Client: How does the starting design sit on its target, a VapC toxin family PIN domain ribonuclease from Planctomycetia?

Target: MRLLLDTNRYGDVVNRDREVIERLQVATEVWLPLVVLGEIRAGFALGSRRSKNERRLAEFLQFQGVGVLLPDEETARHYAEIAADLRRQGSPIPTNDIWIAAQALQHNLTLDTRDEHFRKVPGLKLWKA

Starting minibinder: MNKRLYQLVKFFIDIEIDDNGPEYTVEDLLDFAKKFYKEFGKDEYLTEEEEEKFKEFIKERLQ

Co-folded model of the target and the binder:
């Protein structure tokens, strides 16, 4: 199982959510999109535990099979198709969510999210608990 | 040895130490590791070698 996590799912890992931990045990690859990393770190900068939270994130990223995905030109092509499709549907989603979906499609990853927005993206693989 | 499980236990031991470190003993956190293996380890058991590795990790972190 090859997972892509959103920001809330990283929070669920830190909070020791049972089902997310069980998925992490069996997943061969776990990816954080760059925009998710930005959102996570923005939350750290607003809180009172920044250095502890940065160390925790650094440790998580050192797990075997865990990494960060950087966007490229192919990501931008997926982004454009998703954005156009969602606009034609009249169902816009936040810009960062379009980037997340684009990387999931580009790399054929299963997106692990609590967010119902992503059901509107055609062809996107979603983990359904 | 399930490497992901080992990494998860270390990750959560660090969280526990960060939140409540002055009050934990080595044995408290070793018990935490054993309970984590019981809950998430399925058919895998904490070996004596793994137990010693956790003890060393915990001692270093509590310093």

Consultant: Mainly through its first helix. Binder L8, F11 and F12 cover a hydrophobic patch that includes target I21, F60 and F63. At one end, binder R4 and Q7 hydrogen-bond to the target's backbone; at the other, binder D18 and D19 pair with target arginines. The second helix adds contacts around target R18. All structures and outcomes here come from computer prediction, not from measurement.

Client: What about L to F at position 8 with E to R at position 16?

Consultant: Predicted binding is essentially unchanged, so the starting design remains the incumbent, the best so far. The ring keeps leucine's contacts and adds target L24 and Q25, while the arginine sits near the like-charged target R16.

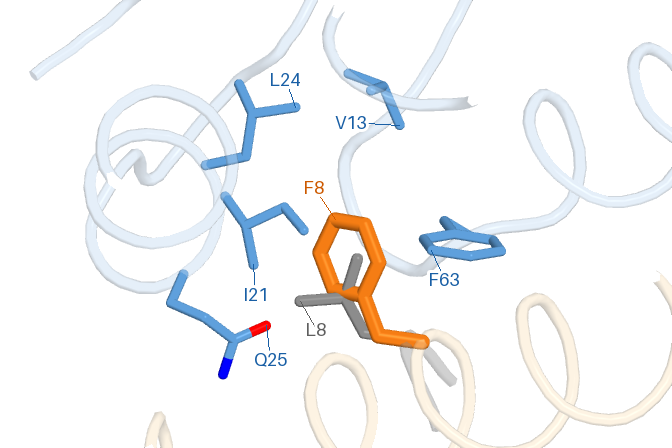
L to F at position 8 beside target I21, L24, Q25 and F63, with the old side chain gray, the new one orange and target residues blue. Each close-up shows one of several predicted models, with close polar atoms joined by dashes; only those that persist from model to model count as bonds in the text.

Client: Q to L at position 7 and L to W at position 8?

Consultant: That is a large predicted loss. Tryptophan touches more of the patch, but leucine cannot make glutamine's hydrogen bond to the backbone of target Q64. The missing bond or the added bulk could be responsible.

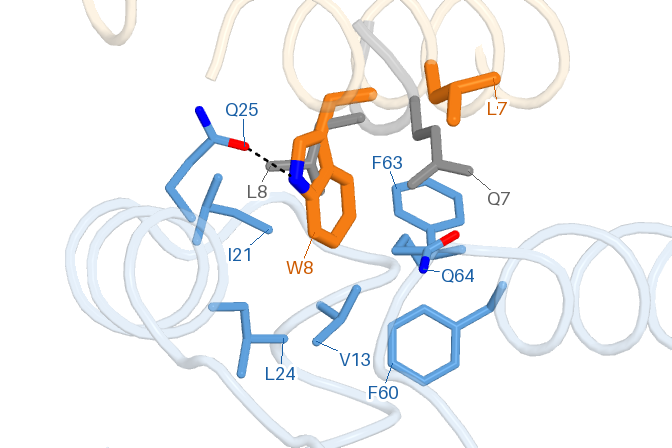
Q to L at position 7 and L to W at position 8, with target Q25, F63 and Q64.

Client: F to K at position 32 and E to Q at position 39?

Consultant: The predicted effect is neutral. Lysine loses the ring's contact with target R16, and glutamine trades a salt bridge to target R18 for a backbone hydrogen bond. These second-helix contacts seem dispensable.

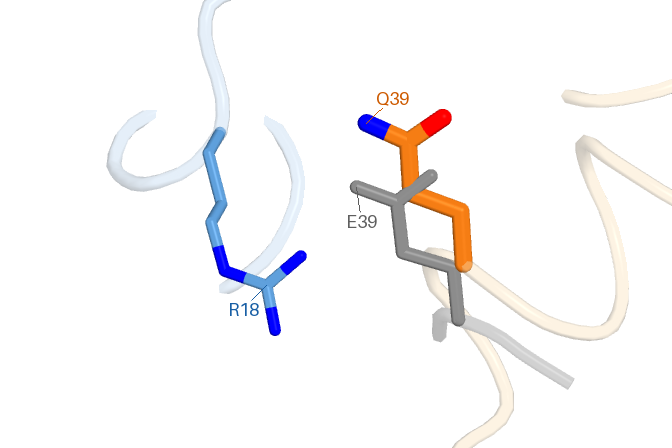
E to Q at position 39, with target R18.

Client: L to F at position 8, paired with F to Y at position 36?

Consultant: This candidate is expected to bind about as well as the incumbent. Phenylalanine spreads further over the patch, and tyrosine settles against target R16 as binder F32 loses it. More contact brings no evident benefit.

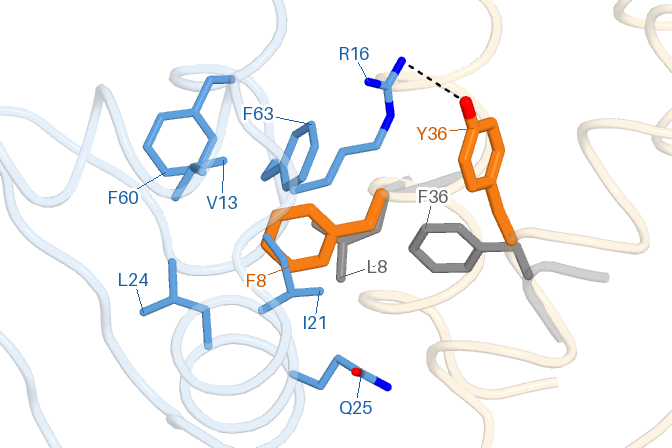
L to F at position 8 and F to Y at position 36, with target R16, I21, L24 and F63.

Client: Q to M at position 7 and D to H at position 18?

Consultant: They are predicted to weaken binding greatly. Methionine lies against target F63 without the bond to Q64. Histidine hydrogen-bonds to target R55 but gives up aspartate's salt bridges to R55 and R56. Both losses may matter.

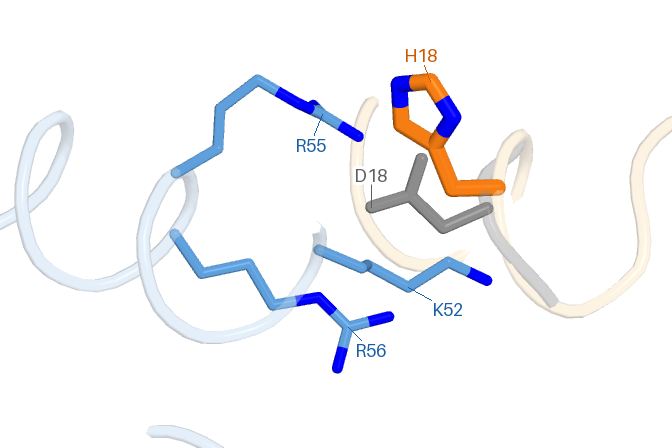
D to H at position 18, with target K52, R55 and R56.

Client: I to D at position 15 and F to D at position 40?

Consultant: Predicted binding holds level. Binder D15 still touches target R56 and gains salt bridges to R16 and K52, while binder D40 loses the ring's contacts around target R18 and I21. Gain and loss may cancel.

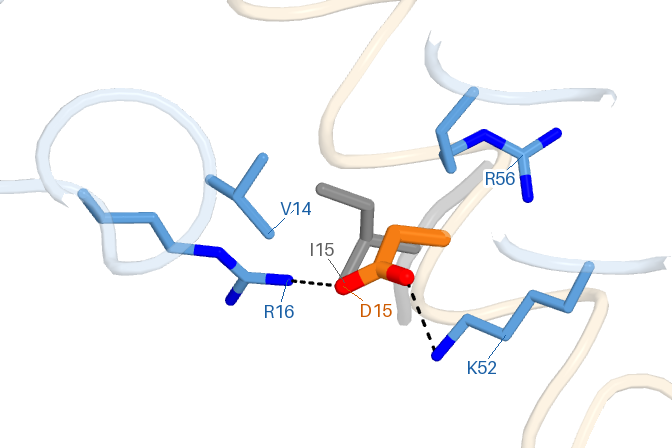
I to D at position 15, with target R16, K52 and R56.

Client: L to F at position 5 and E to L at position 16?

Consultant: No real change is predicted. The ring rests on target Q25, which the old leucine only grazes, and binder position 16 stays marginal to the interface.

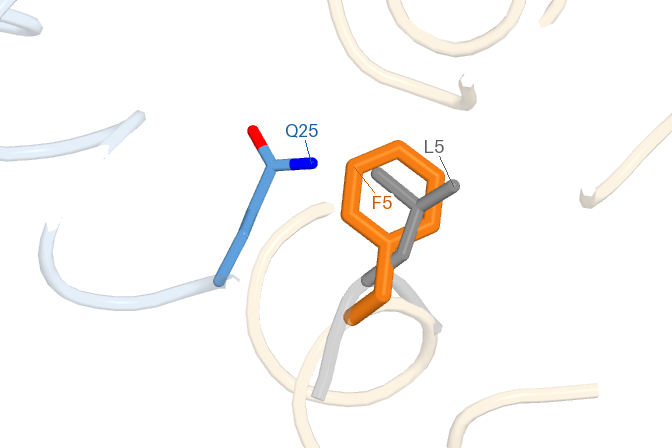
L to F at position 5, with target Q25.

Client: R to F at position 4 and Q to F at position 7?

Consultant: Expect a much weaker binder. Both rings find hydrophobic neighbors, but the hydrogen bonds to the backbone of target L24, A27 and Q64 disappear. Exposed backbone groups need polar partners, so nonpolar contact is probably a poor substitute.

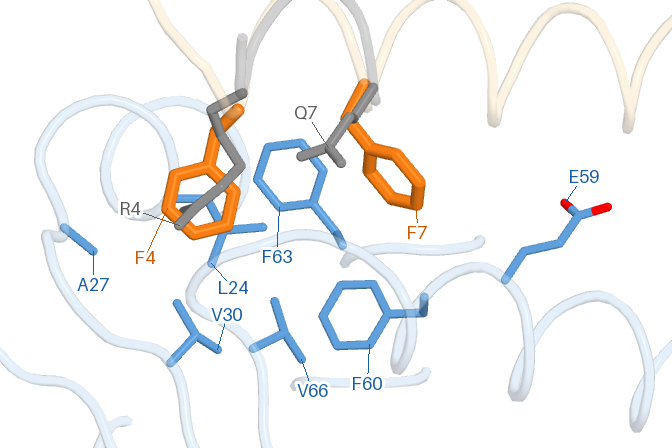
R to F at position 4 and Q to F at position 7, with target L24, A27, V30 and F63.

Client: I to V at position 15 and D to Y at position 18?

Consultant: The predicted effect is strongly negative. Valine keeps the contact with target R56, whereas tyrosine lies against target K52 and R55 with no salt bridges. Losing an acid beside this basic cluster is the likelier cause.

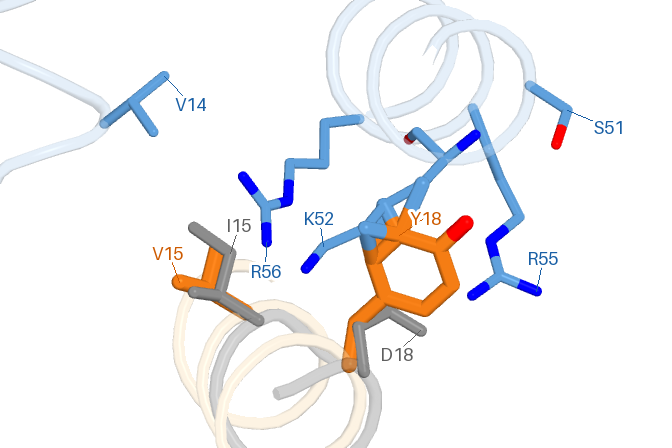
I to V at position 15 and D to Y at position 18, with target K52, R55 and R56.

Client: Q to L at position 7 and I to M at position 15?

Consultant: This is a predicted loss. Methionine keeps target R56 and adds V14, but leucine again lacks the bond to target Q64, which points toward position 7.

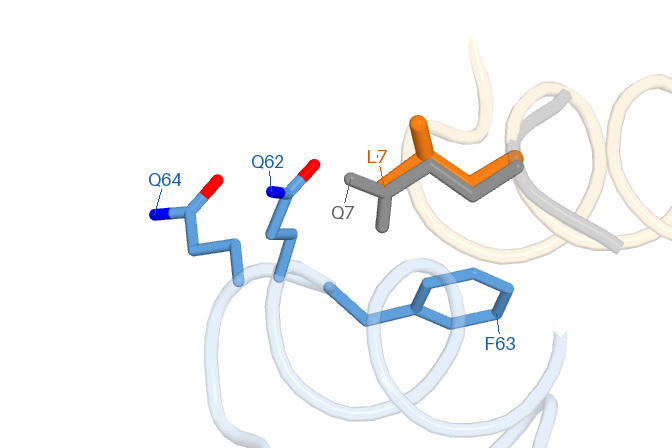
Q to L at position 7, with target Q62, F63 and Q64.

Client: L to Q at position 5 and F to Y at position 12?

Consultant: They are predicted to strengthen binding, and this candidate becomes the incumbent. Glutamine hydrogen-bonds to target Q25. Tyrosine keeps the ring's contacts with target V13, R16 and I21 and adds a hydrogen bond to the V13 backbone, presumably through its hydroxyl. Either replacement, or both, could explain the gain.

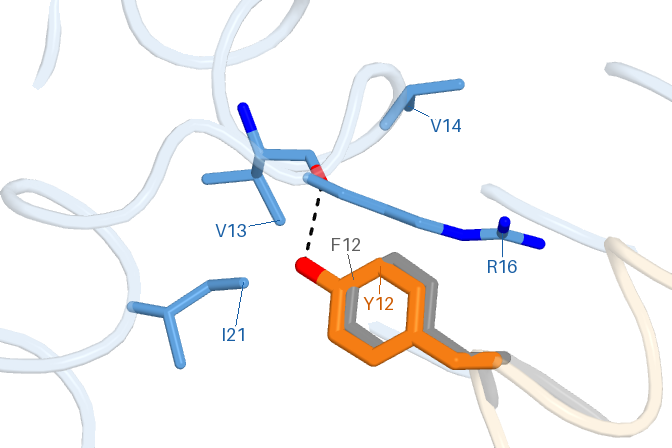
F to Y at position 12, with target V13, R16 and I21.

Client: From there, Y to W at position 12 and D to W at position 18?

Consultant: The candidate is expected to be a weaker binder. Binder W12 keeps the backbone bond to target V13 but no longer nestles against that residue, and binder W18 forfeits the salt bridge to target R56. Their effects cannot be separated.

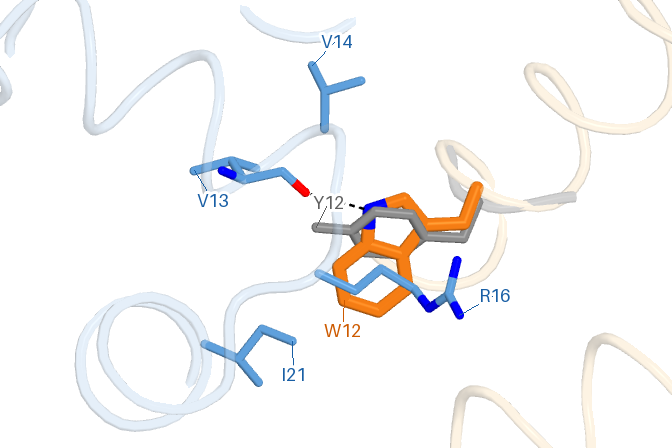
Y to W at position 12, with target V13, R16 and I21.

Client: K to E at position 10 and D to N at position 19?

Consultant: The prediction is about even, so the incumbent stays. Binder position 10 hardly meets the target with either residue. Asparagine loses the salt bridges to target R49 and R56, suggesting that this acid matters less than binder D18.

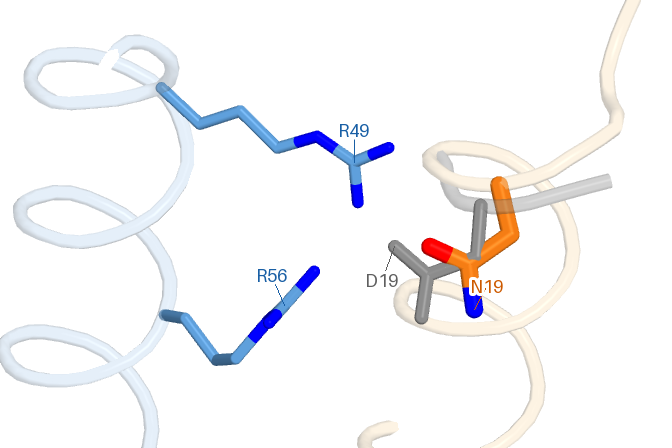
D to N at position 19, with target R49 and R56.

Client: L to I at position 8 and F to R at position 11?

Consultant: That gives a large predicted loss. The complex has no reliable modelled arrangement, so the new contacts are unknown. Binder F11 normally rests on target R56, E59, F60 and F63, and a charge in this largely hydrophobic seat is plausibly disruptive.

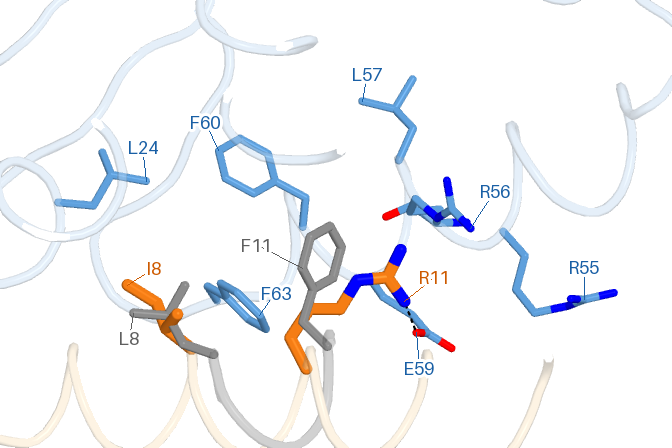
L to I at position 8 and F to R at position 11, with target L24, R56, F60 and F63.

Client: L to S at position 8 and D to N at position 19?

Consultant: The predicted effect is negative. Small, polar serine gives up leucine's snug contact with target L24 and F63. Asparagine again drops its salt bridges, but that was tolerated earlier, so serine is the main suspect.

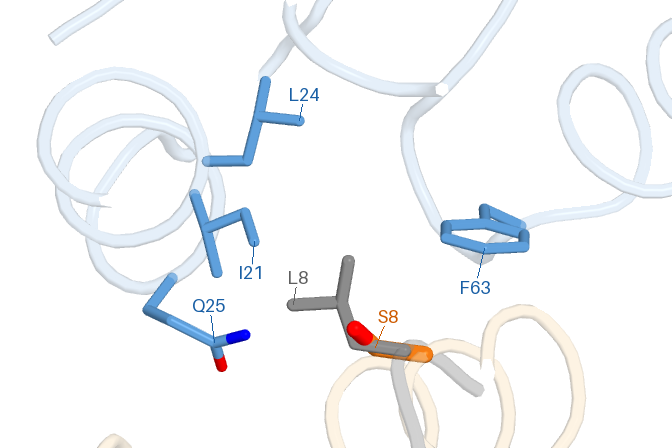
L to S at position 8, with target L24, Q25 and F63.

Client: Y to V at position 12 and D to R at position 19?

Consultant: Binding is predicted to weaken sharply. Valine retains only target R16, losing I21 and the bond to V13. Arginine hydrogen-bonds to target N15, but abandons the salt bridges and brings positive charge near target R16. Both changes may hurt.

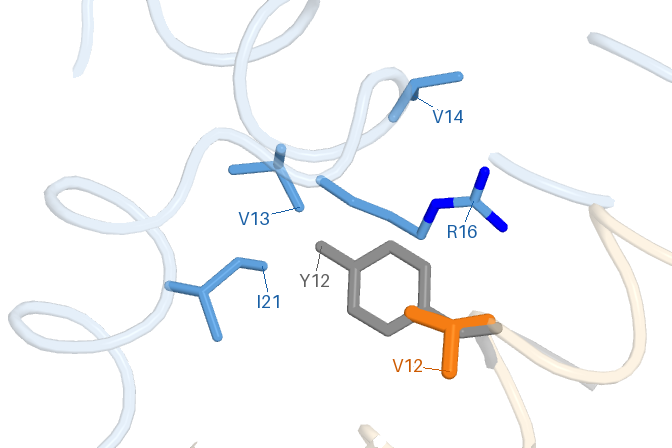
Y to V at position 12, with target V13, R16 and I21.

Client: Q to R at position 7 and L to F at position 8?

Consultant: This is expected to be a far weaker binder. Arginine touches target F63 but, although polar, misses the Q64 backbone. Phenylalanine covers the patch much as in earlier neutral candidates, so position 7 is the likelier cause.

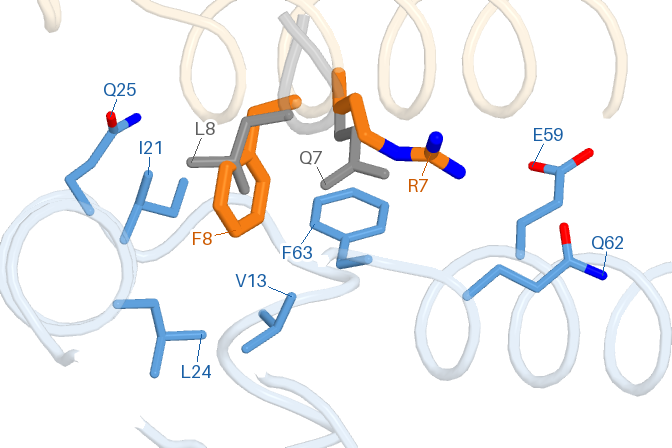
Q to R at position 7 and L to F at position 8, with target L24, Q25, Q62 and F63.

Client: L to I at position 8 and E to K at position 44?

Consultant: That is a predicted gain, and both carry into the new incumbent. Isoleucine keeps target L24 and F63 and adds Q25, while binder Q7 also bonds to the target Q62 backbone and binder F11 reaches target V13. Binder position 44, in a loop, makes no lasting contact with either residue. Better seating of the helix is plausible, though a contribution from lysine cannot be excluded.

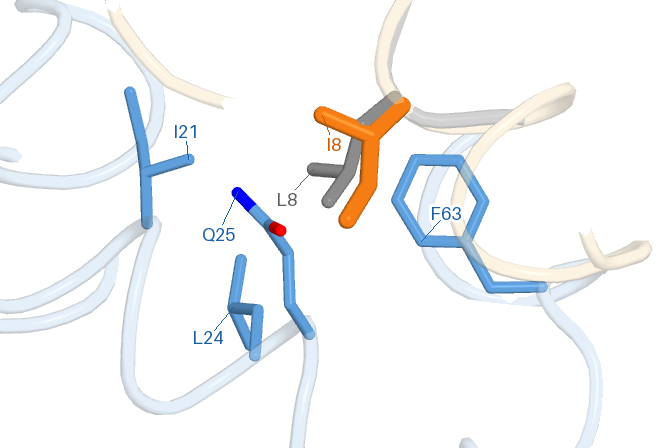
L to I at position 8, with target L24, Q25 and F63.

Client: Which design is best overall?

Consultant: That one, carrying Q5, I8, Y12 and K44. It is expected to be a much stronger binder than the start, and its modelled interface is confident.

Final design: MNKRQYQIVKFYIDIEIDDNGPEYTVEDLLDFAKKFYKEFGKDKYLTEEEEEKFKEFIKERLQ

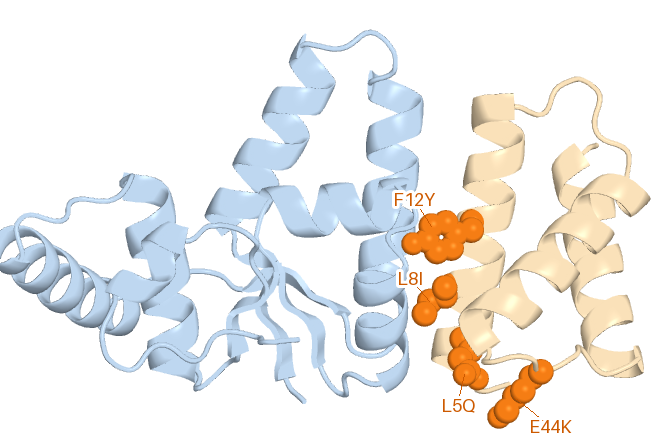
The whole final complex, target pale blue and binder pale orange, with side chains that differ from the start as orange spheres.

Client: So what does this target want from a binder?

Consultant: The predictions favor a first helix with a hydrophobic center and polar ends, though replacements came in pairs, so individual roles are inferred. The center suits a hydrophobic residue such as isoleucine at binder position 8, phenylalanine at 11 against target F60 and F63, and tyrosine at 12, bonding to the target V13 backbone.

At one end, they favor binder R4 and Q7 as partners for the backbone around target Q64; every candidate replacing Q7 is a predicted loss. At the other, they favor binder D18 beside target K52, R55 and R56, although its salt bridges are absent from the final model. The second helix appears more tolerant.

Avoid shrinking positions 8 or 12 to small side chains, placing positive charge at 11 or 19, swapping D18 for a ring, or trading hydrogen bonds to the target's backbone for extra hydrophobic contact.